# Fitting an antibody Fv to an SRPBCC family protein

The starting design was an antibody Fv seated on a loop and the adjoining helix of an SRPBCC family protein from Actinomycetota. Every structure and binding effect described here was computed, and nothing was measured.

Target sequence: MPRRVHVRGATSAPPDAVHALLVDVSTWSVWGPWVSAVLESTDPSGGGGAGAVRRLESRAFGRTVVSREEVLEVLPGRGITYGLLSGLPLRDYRGVVTVEPDGRGGSTITWSSTFEPRVRGTGWFYRAVLQKFVTDLVPALGRAAAGSTMSA

Starting design: VH: QVQLQESGPGLVKPSETLSLTCTVSGGSISFYYDSWIRQPPGKGLEWIGYIFLTGLTYYNPSLKSRVTISVDTAKNQFSLNLNSVTAADTAVYYCARQEISSLFSGEPTPGFGVWGQGTPVTVSS VL: DIVMTQSPLSLPVTPGEPASMSCRSSQSLLLDEDNNDLDWYLQKPGQSPQLLIYLASNRFSGVSDRFSGSGSGTNFTLKISRVEAEDVGVYYCMQMLDDRPTFGPGTKVDIK

In silico complex, binder last:
Amino acid sequence: MPRRVHVRGATSAPPDAVHALLVDVSTWSVWGPWVSAVLESTDPSGGGGAGAVRRLESRAFGRTVVSREEVLEVLPGRGITYGLLSGLPLRDYRGVVTVEPDGRGGSTITWSSTFEPRVRGTGWFYRAVLQKFVTDLVPALGRAAAGSTMSA
Amino acid sequence: QVQLQESGPGLVKPSETLSLTCTVSGGSISFYYDSWIRQPPGKGLEWIGYIFLTGLTYYNPSLKSRVTISVDTAKNQFSLNLNSVTAADTAVYYCARQEISSLFSGEPTPGFGVWGQGTPVTVSS
Amino acid sequence: DIVMTQSPLSLPVTPGEPASMSCRSSQSLLLDEDNNDLDWYLQKPGQSPQLLIYLASNRFSGVSDRFSGSGSGTNFTLKISRVEAEDVGVYYCMQMLDDRPTFGPGTKVDIK
């Protein structure tokens, strides 16, 4: 049975501003907890869309964790979906970030994932850790997107 | 070689708290989940809960309201507290271990490869 | 919870002959393409359970090659190629696919 993380939050930033940060992985180490976030390989068009692979470095449990993620789908102004290639002992990981207009010029961000543990009996642990991690990501993304629209 | 040893009182009065300790000895440093598992007389095995060395716990939903598992890393011990016991809590209590080679990589592994000898607990007035 | 059932619940055996027992789960235990989340344990009289077979078919360290496990999905079998007196006890199957370990009711193996 897949484990699920699901977090929803609001921002005053318009959907396009949120989406721009999501697609540009280089911003992730600025607004997010990653110490490094780079495009490891590009999509077929040379960018960071579907097919691109991202390399993310973070600190967890006193260690540097390096994860690699593949962008599966990009919907302009709507969000991204992505898979996990390596970095955590998880299988069938699918992340979904959606960005929807809130009718007042801002956005609702929903960040979800599903996965199975590779190590028996550990799904509850990774769900708890990832739920906490994603719970902090959504407001960070929202604040960063709101700051971008001010400077644009 | 890792060894687990349960200890605690063998007799507990109804409505009181059952308290047991599992002492871990031997073996190399590694990551692991430790569990309490119990077996009522003449019956099968029931998993009570996990603890990971960081103190994170995960409990059987049927017991969750009454169970606390804790760790004392300085003493290399983890403990079970089961509140408000009844005769239904009479059982042999085991500690058991599942080793995990890493938090950040891994492969499917054996389940409970190491067990303590078990400690019988009777709930009686 | 994933419900585990076992048959037979009581299995009289004759030393030197083969023995076989079954475990069934209420849902598929496929962990990945190659692995099923199913262990077999033996509890000899007066002893703690001991792991025999893990991930349906792998013998645990120190376990005799007389024991073999097979099966996939919801149906699993433990076989003893030639029963010995020390094989007496209760055999439990167990899964932990959903992080909540559940054991079968056991198959009690006794000498006839």

Numbering runs sequentially along each chain, with no antibody scheme, and binder residues carry a VH or VL label. Aromatic and aliphatic side chains from VH gathered around the target's helical W124 and F125. The target's loop residue R120 formed salt bridges with VL D37 and VL D39, while VL D99 paired with R3 on a target strand.

Each trial was compared with the best design up to that point, called the parent sequence.

## Trial 1: VL L31F

We began with L to F at position 31 of VL, in CDR-L1, where the leucine's backbone hydrogen-bonded to target R91. The variant was a better predicted binder and became the parent sequence. Phenylalanine kept that bond and also lay against target R118, V119 and R120, probably because its broad ring could cover more of the loop.

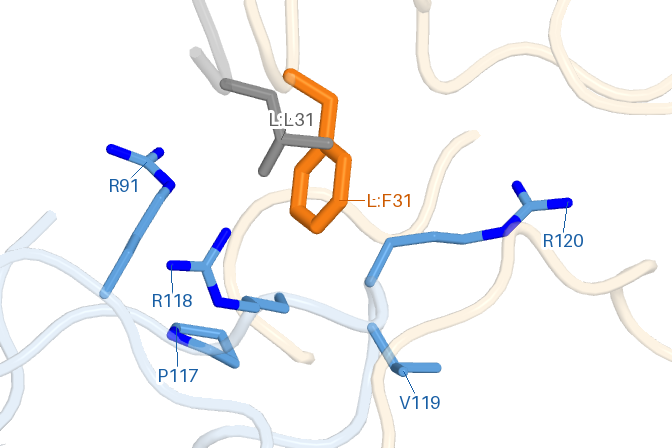
VL L31F beside target R91 and P117 to R120, with the old side chain gray, the new one orange and target residues blue. Here and below, any dashes link polar atoms that lie close in one sampled model; only those that persist from model to model count as bonds in the text.

## Trial 2: VH I51F and Y58D

Next came I to F at position 51 and Y to D at position 58 of VH, both in CDR-H2. The isoleucine grazed target W124, and the tyrosine rested on it. The pair underperformed in silico and was dropped. VH F51 found no steady contact, VH D58 still met W124, and VH L103 lost target F61 and F125. A carboxylate may be a poor neighbor for tryptophan, although either replacement could have been responsible.

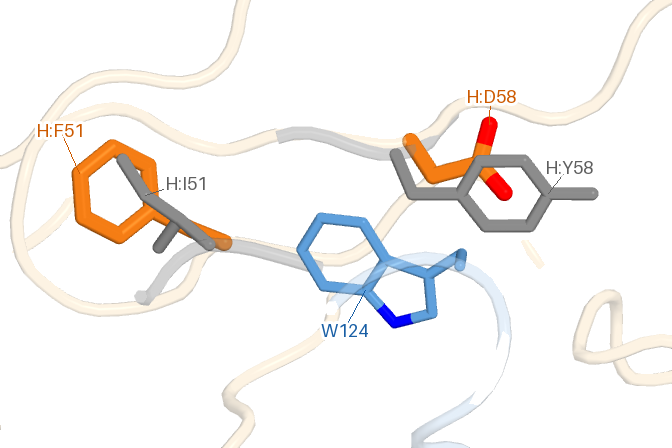
VH I51F and Y58D with target W124.

## Trial 3: VH F52V

Staying in CDR-H2, we had F to V at position 52 of VH, whose ring touched target F61 and F125. The replacement was predicted to be harmless, and the parent sequence stayed. Valine gave up F61 but met W124 and F125, suggesting that a smaller hydrophobe could serve here.

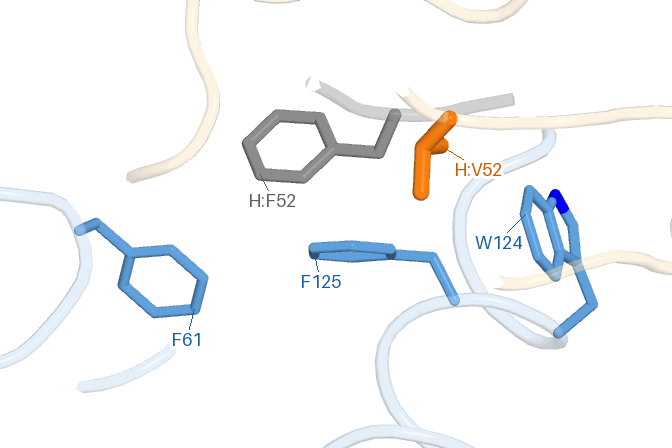
VH F52V among target F61, W124 and F125.

## Trial 4: VH F52R and VL D37E

This trial combined F to R at position 52 of VH with D to E at position 37 of VL. The phenylalanine contacted target F61 and F125, and the aspartate formed a salt bridge with R120. The result was a large predicted loss, so neither was kept. No reliable pose emerged. Charge among the aromatic rings or an overlong partner for R120 might explain it.

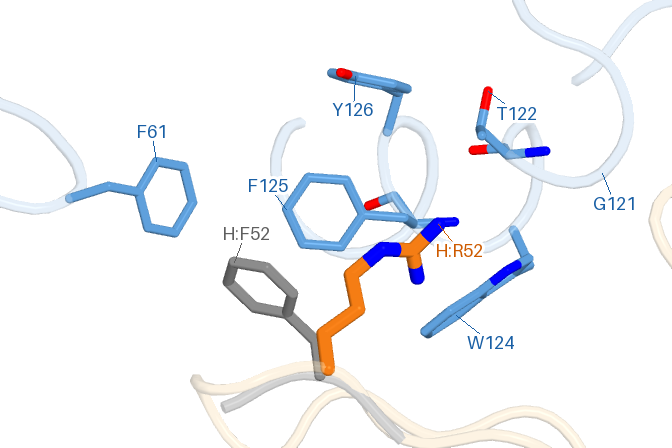
VH F52R laid onto the earlier pose, near target F61, W124 and F125.

## Trial 5: VL D39H and D99E

Here the replacements were D to H at position 39 and D to E at position 99 of VL. The first aspartate paired with target R120. The second, in CDR-L3, paired with R3 and hydrogen-bonded to the backbone of T122, G123 and W124. This variant was expected to be a much weaker binder and was discarded. Its placement was too uncertain to read contacts. Histidine likely forfeited a salt bridge, and glutamate may have overshot the backbone, but their effects could not be separated.

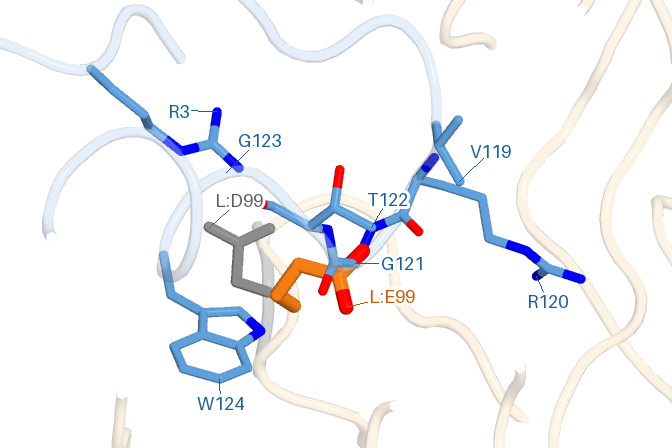
VL D99E laid onto the earlier pose, near target R3 and T122 to W124.

## Trial 6: VH S105D

In CDR-H3, S to D at position 105 of VH altered a residue that only brushed target P89 and V119. Predicted binding was essentially unchanged, and serine stayed. Aspartate remained just as peripheral, apparently with no partner for its charge.

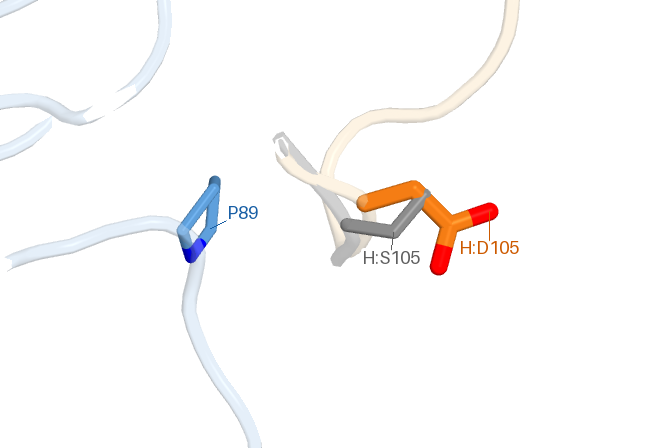
VH S105D near target P89.

## Trial 7: VH Y33F

Then came Y to F at position 33 of VH, a CDR-H1 residue lying against target T122, W124 and F125. This brought a predicted gain and was carried forward. Phenylalanine kept the same neighbors, though VL D99 lost its bond to the T122 backbone. The contacts did not explain the gain; perhaps the hydroxyl had been costly to bury.

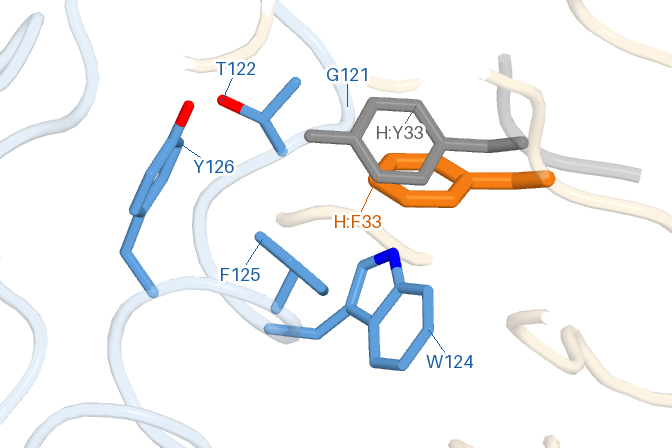
VH Y33F against target T122, W124 and F125.

## Trial 8: VL L97F

With L to F at position 97 of VL, we turned to a CDR-L3 residue whose backbone hydrogen-bonded to target R3. The variant performed about like the parent sequence in silico and was not adopted. Phenylalanine only skimmed R3, so the ring seemed to find little to cover.

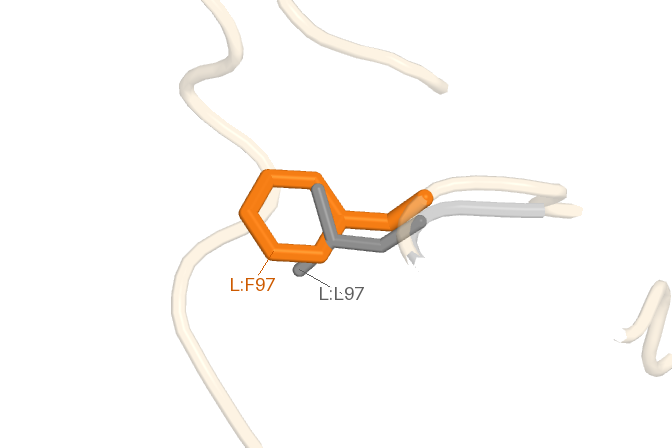
VL L97F, with no target residue close enough to be drawn.

## Trial 9: VH F104Y

Back in CDR-H3, F to Y at position 104 of VH changed a ring that touched target F61, R63, V65 and L88. There was no clear predicted gain or loss, and phenylalanine remained. Tyrosine lay against L88 and P89 and hydrogen-bonded to the G87 backbone, while VH L103 lost its hold on F61, F125 and Y126. The new and lost contacts may have cancelled out.

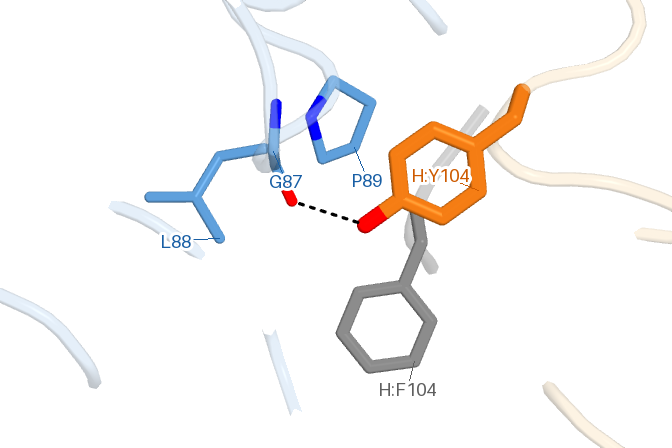
VH F104Y near target G87, L88 and P89, with the old binder laid onto the new pose.

## Trial 10: VH T109N

The next replacement was T to N at position 109 of VH, where the backbone hydrogen-bonded to target R120. It was predicted to be harmless, leaving the parent sequence in place. Asparagine preserved the bond, presumably because a main-chain contact can survive a modest side-chain change.

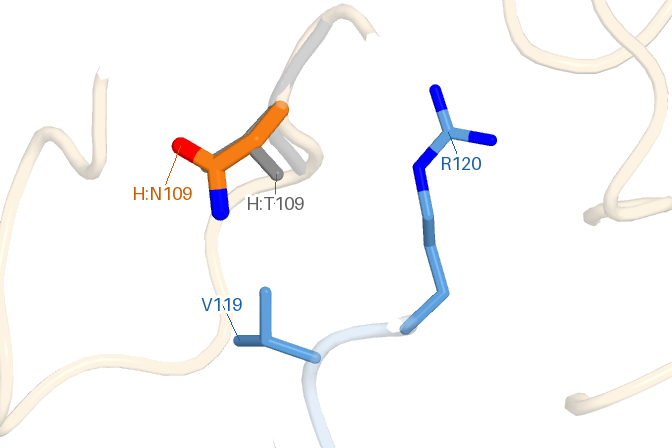
VH T109N beside target V119 and R120.

## Trial 11: VH L56I and Q98R

This trial joined L to I at position 56 with Q to R at position 98 of VH. The leucine, in CDR-H2, touched target F125 and A128; the glutamine, in CDR-H3, by now scarcely reached R120. Together they outperformed the parent sequence in silico, and both were kept. Isoleucine settled against W124 and F125, and arginine hydrogen-bonded to the R120 backbone despite the nearby like charge. The neighboring VL aspartates may have eased that repulsion, but neither replacement could be credited alone.

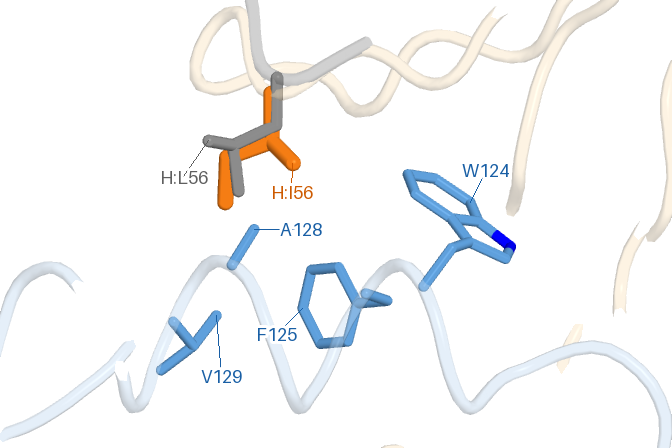
VH L56I near target W124, F125, A128 and V129.

## Trial 12: VH L103E

Next was L to E at position 103 of VH. This CDR-H3 leucine nestled against target F61 and F125, and its backbone hydrogen-bonded to Y126. The variant was a poorer predicted binder and was set aside. Glutamate merely grazed R63, and VH F104 lost R63 and V65. The aromatic patch probably favored a nonpolar partner.

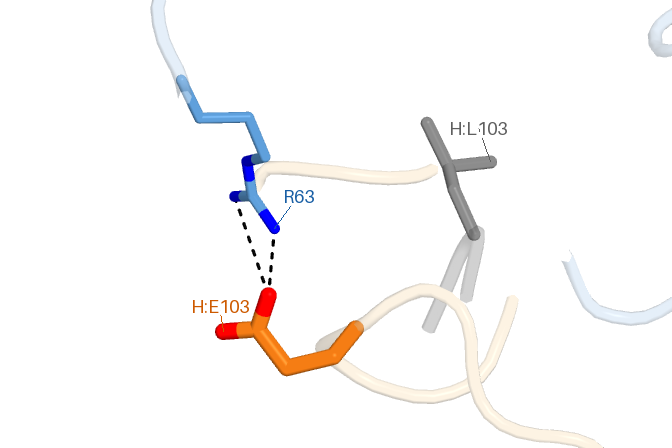
VH L103E near target R63, with the old binder laid onto the new pose.

## Trial 13: VL D98Q

In CDR-L3, D to Q at position 98 of VL removed a charge that hardly touched target R3. The prediction stayed about level, so aspartate was retained. Glutamine was similarly marginal, implying that this charge contributed little.

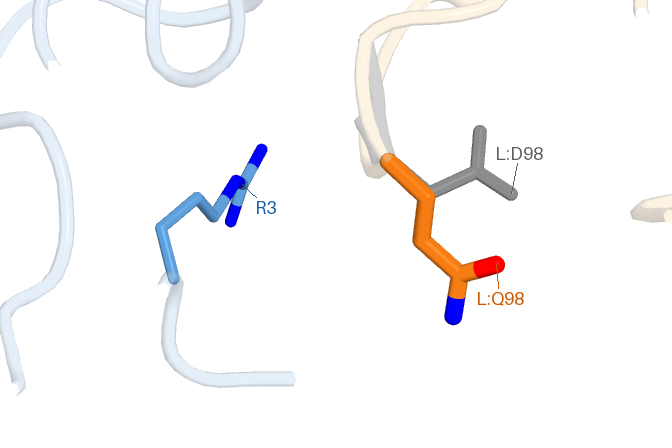
VL D98Q near target R3.

## Trial 14: VH T109R and VL F31I

We then had T to R at position 109 of VH and F to I at position 31 of VL. The threonine's backbone bonded to target R120, and the phenylalanine covered R118 to R120. The combination was predicted to be very harmful and was rejected. No dependable pose was found. Extra positive charge near R120, loss of the ring, or both could have been the cause.

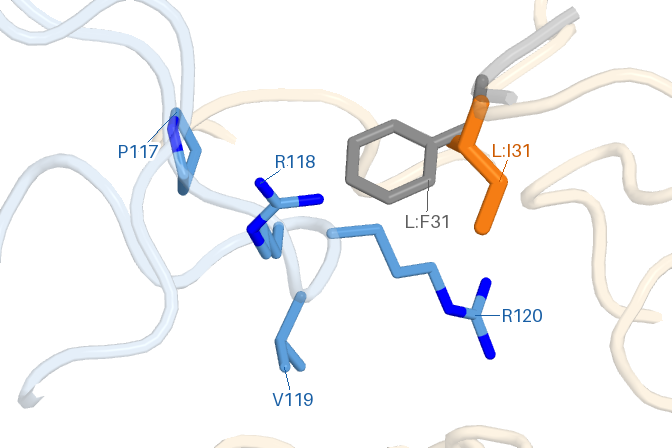
VL F31I laid onto the earlier pose, beside target P117 to R120.

## Trial 15: VH F33M and F52V

Here F to M at position 33 accompanied F to V at position 52 of VH. The first ring touched target T122, W124 and F125, and the second touched F61 and F125. The variant was expected to bind about as well as the parent sequence, which stayed. Methionine met only W124, and valine met W124 and F125. VH L103 lost contacts, but new ones, including VH I100 against target V119, may have compensated.

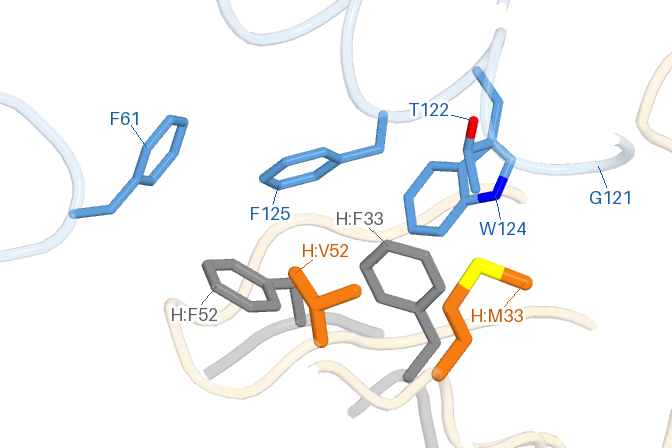
VH F33M and F52V among target F61, T122, W124 and F125.

## Trial 16: VL L38V and D99F

This pair was L to V at position 38 and D to F at position 99 of VL. The leucine barely reached target R120, while the aspartate engaged R3 and the backbone of T122 to W124. The variant underperformed badly in silico and was dropped. The pose shifted, valine had no steady contact, and phenylalanine lay against T122 and W124 to Y126. That packing probably could not replace the polar bonds, though the valine may also have mattered.

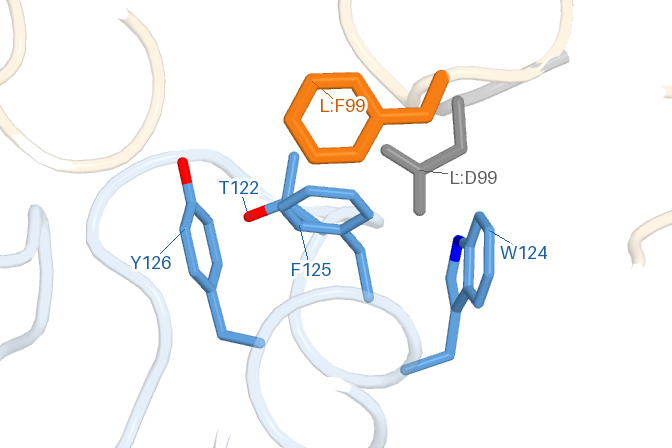
VL D99F near target T122 and W124 to Y126, with the old binder laid onto the new pose.

## Trial 17: VL D99V

D to V at position 99 of VL changed that same aspartate alone, with its salt bridge to target R3 and its backbone bonds. A large predicted loss followed, and aspartate stayed. The pose shifted again, leaving valine touching only W124. A short carboxylate seemed to anchor the start of the helix, where backbone NH groups typically need acceptors, which also fit the glutamate and phenylalanine variants.

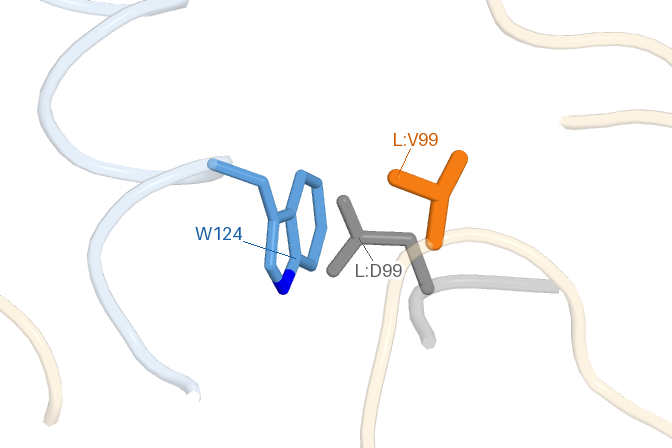
VL D99V beside target W124, with the old binder laid onto the new pose.

## The final design

The best design came from trial 11 and carried VL L31F with VH Y33F, L56I and Q98R. It was a far better predicted binder than the start, with a confidently modelled interface.

Final design: VH: QVQLQESGPGLVKPSETLSLTCTVSGGSISFYFDSWIRQPPGKGLEWIGYIFLTGITYYNPSLKSRVTISVDTAKNQFSLNLNSVTAADTAVYYCARREISSLFSGEPTPGFGVWGQGTPVTVSS VL: DIVMTQSPLSLPVTPGEPASMSCRSSQSLLFDEDNNDLDWYLQKPGQSPQLLIYLASNRFSGVSDRFSGSGSGTNFTLKISRVEAEDVGVYYCMQMLDDRPTFGPGTKVDIK

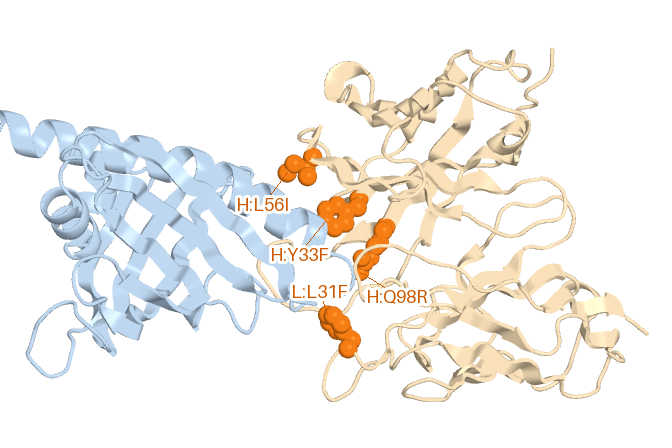
The whole final complex, with the target pale blue, the binder pale orange and side chains that differ from the start as orange spheres.

## What this target wanted from a binder

Around target F61, W124 and F125, the predictions favored a largely nonpolar surface: phenylalanine over tyrosine at VH 33, a hydrophobe at VH 52, leucine at VH 103 and aromatic rings at VH 58 and 104. VH I56 and R98 were favored as a pair.

Along target R118 to R120, they favored phenylalanine at VL 31, with aspartates retained at VL 37 and 39, although those acids were only changed alongside other residues. The clearest preference was for aspartate at VL 99, linking target R3 to the start of the helix.

The replacements tried at VH 105, VL 97 and VL 98 made little predicted difference. What the predictions argued against was putting charge into the aromatic patch or disturbing the anchoring aspartates, with a more tentative warning about arginine at VH 109.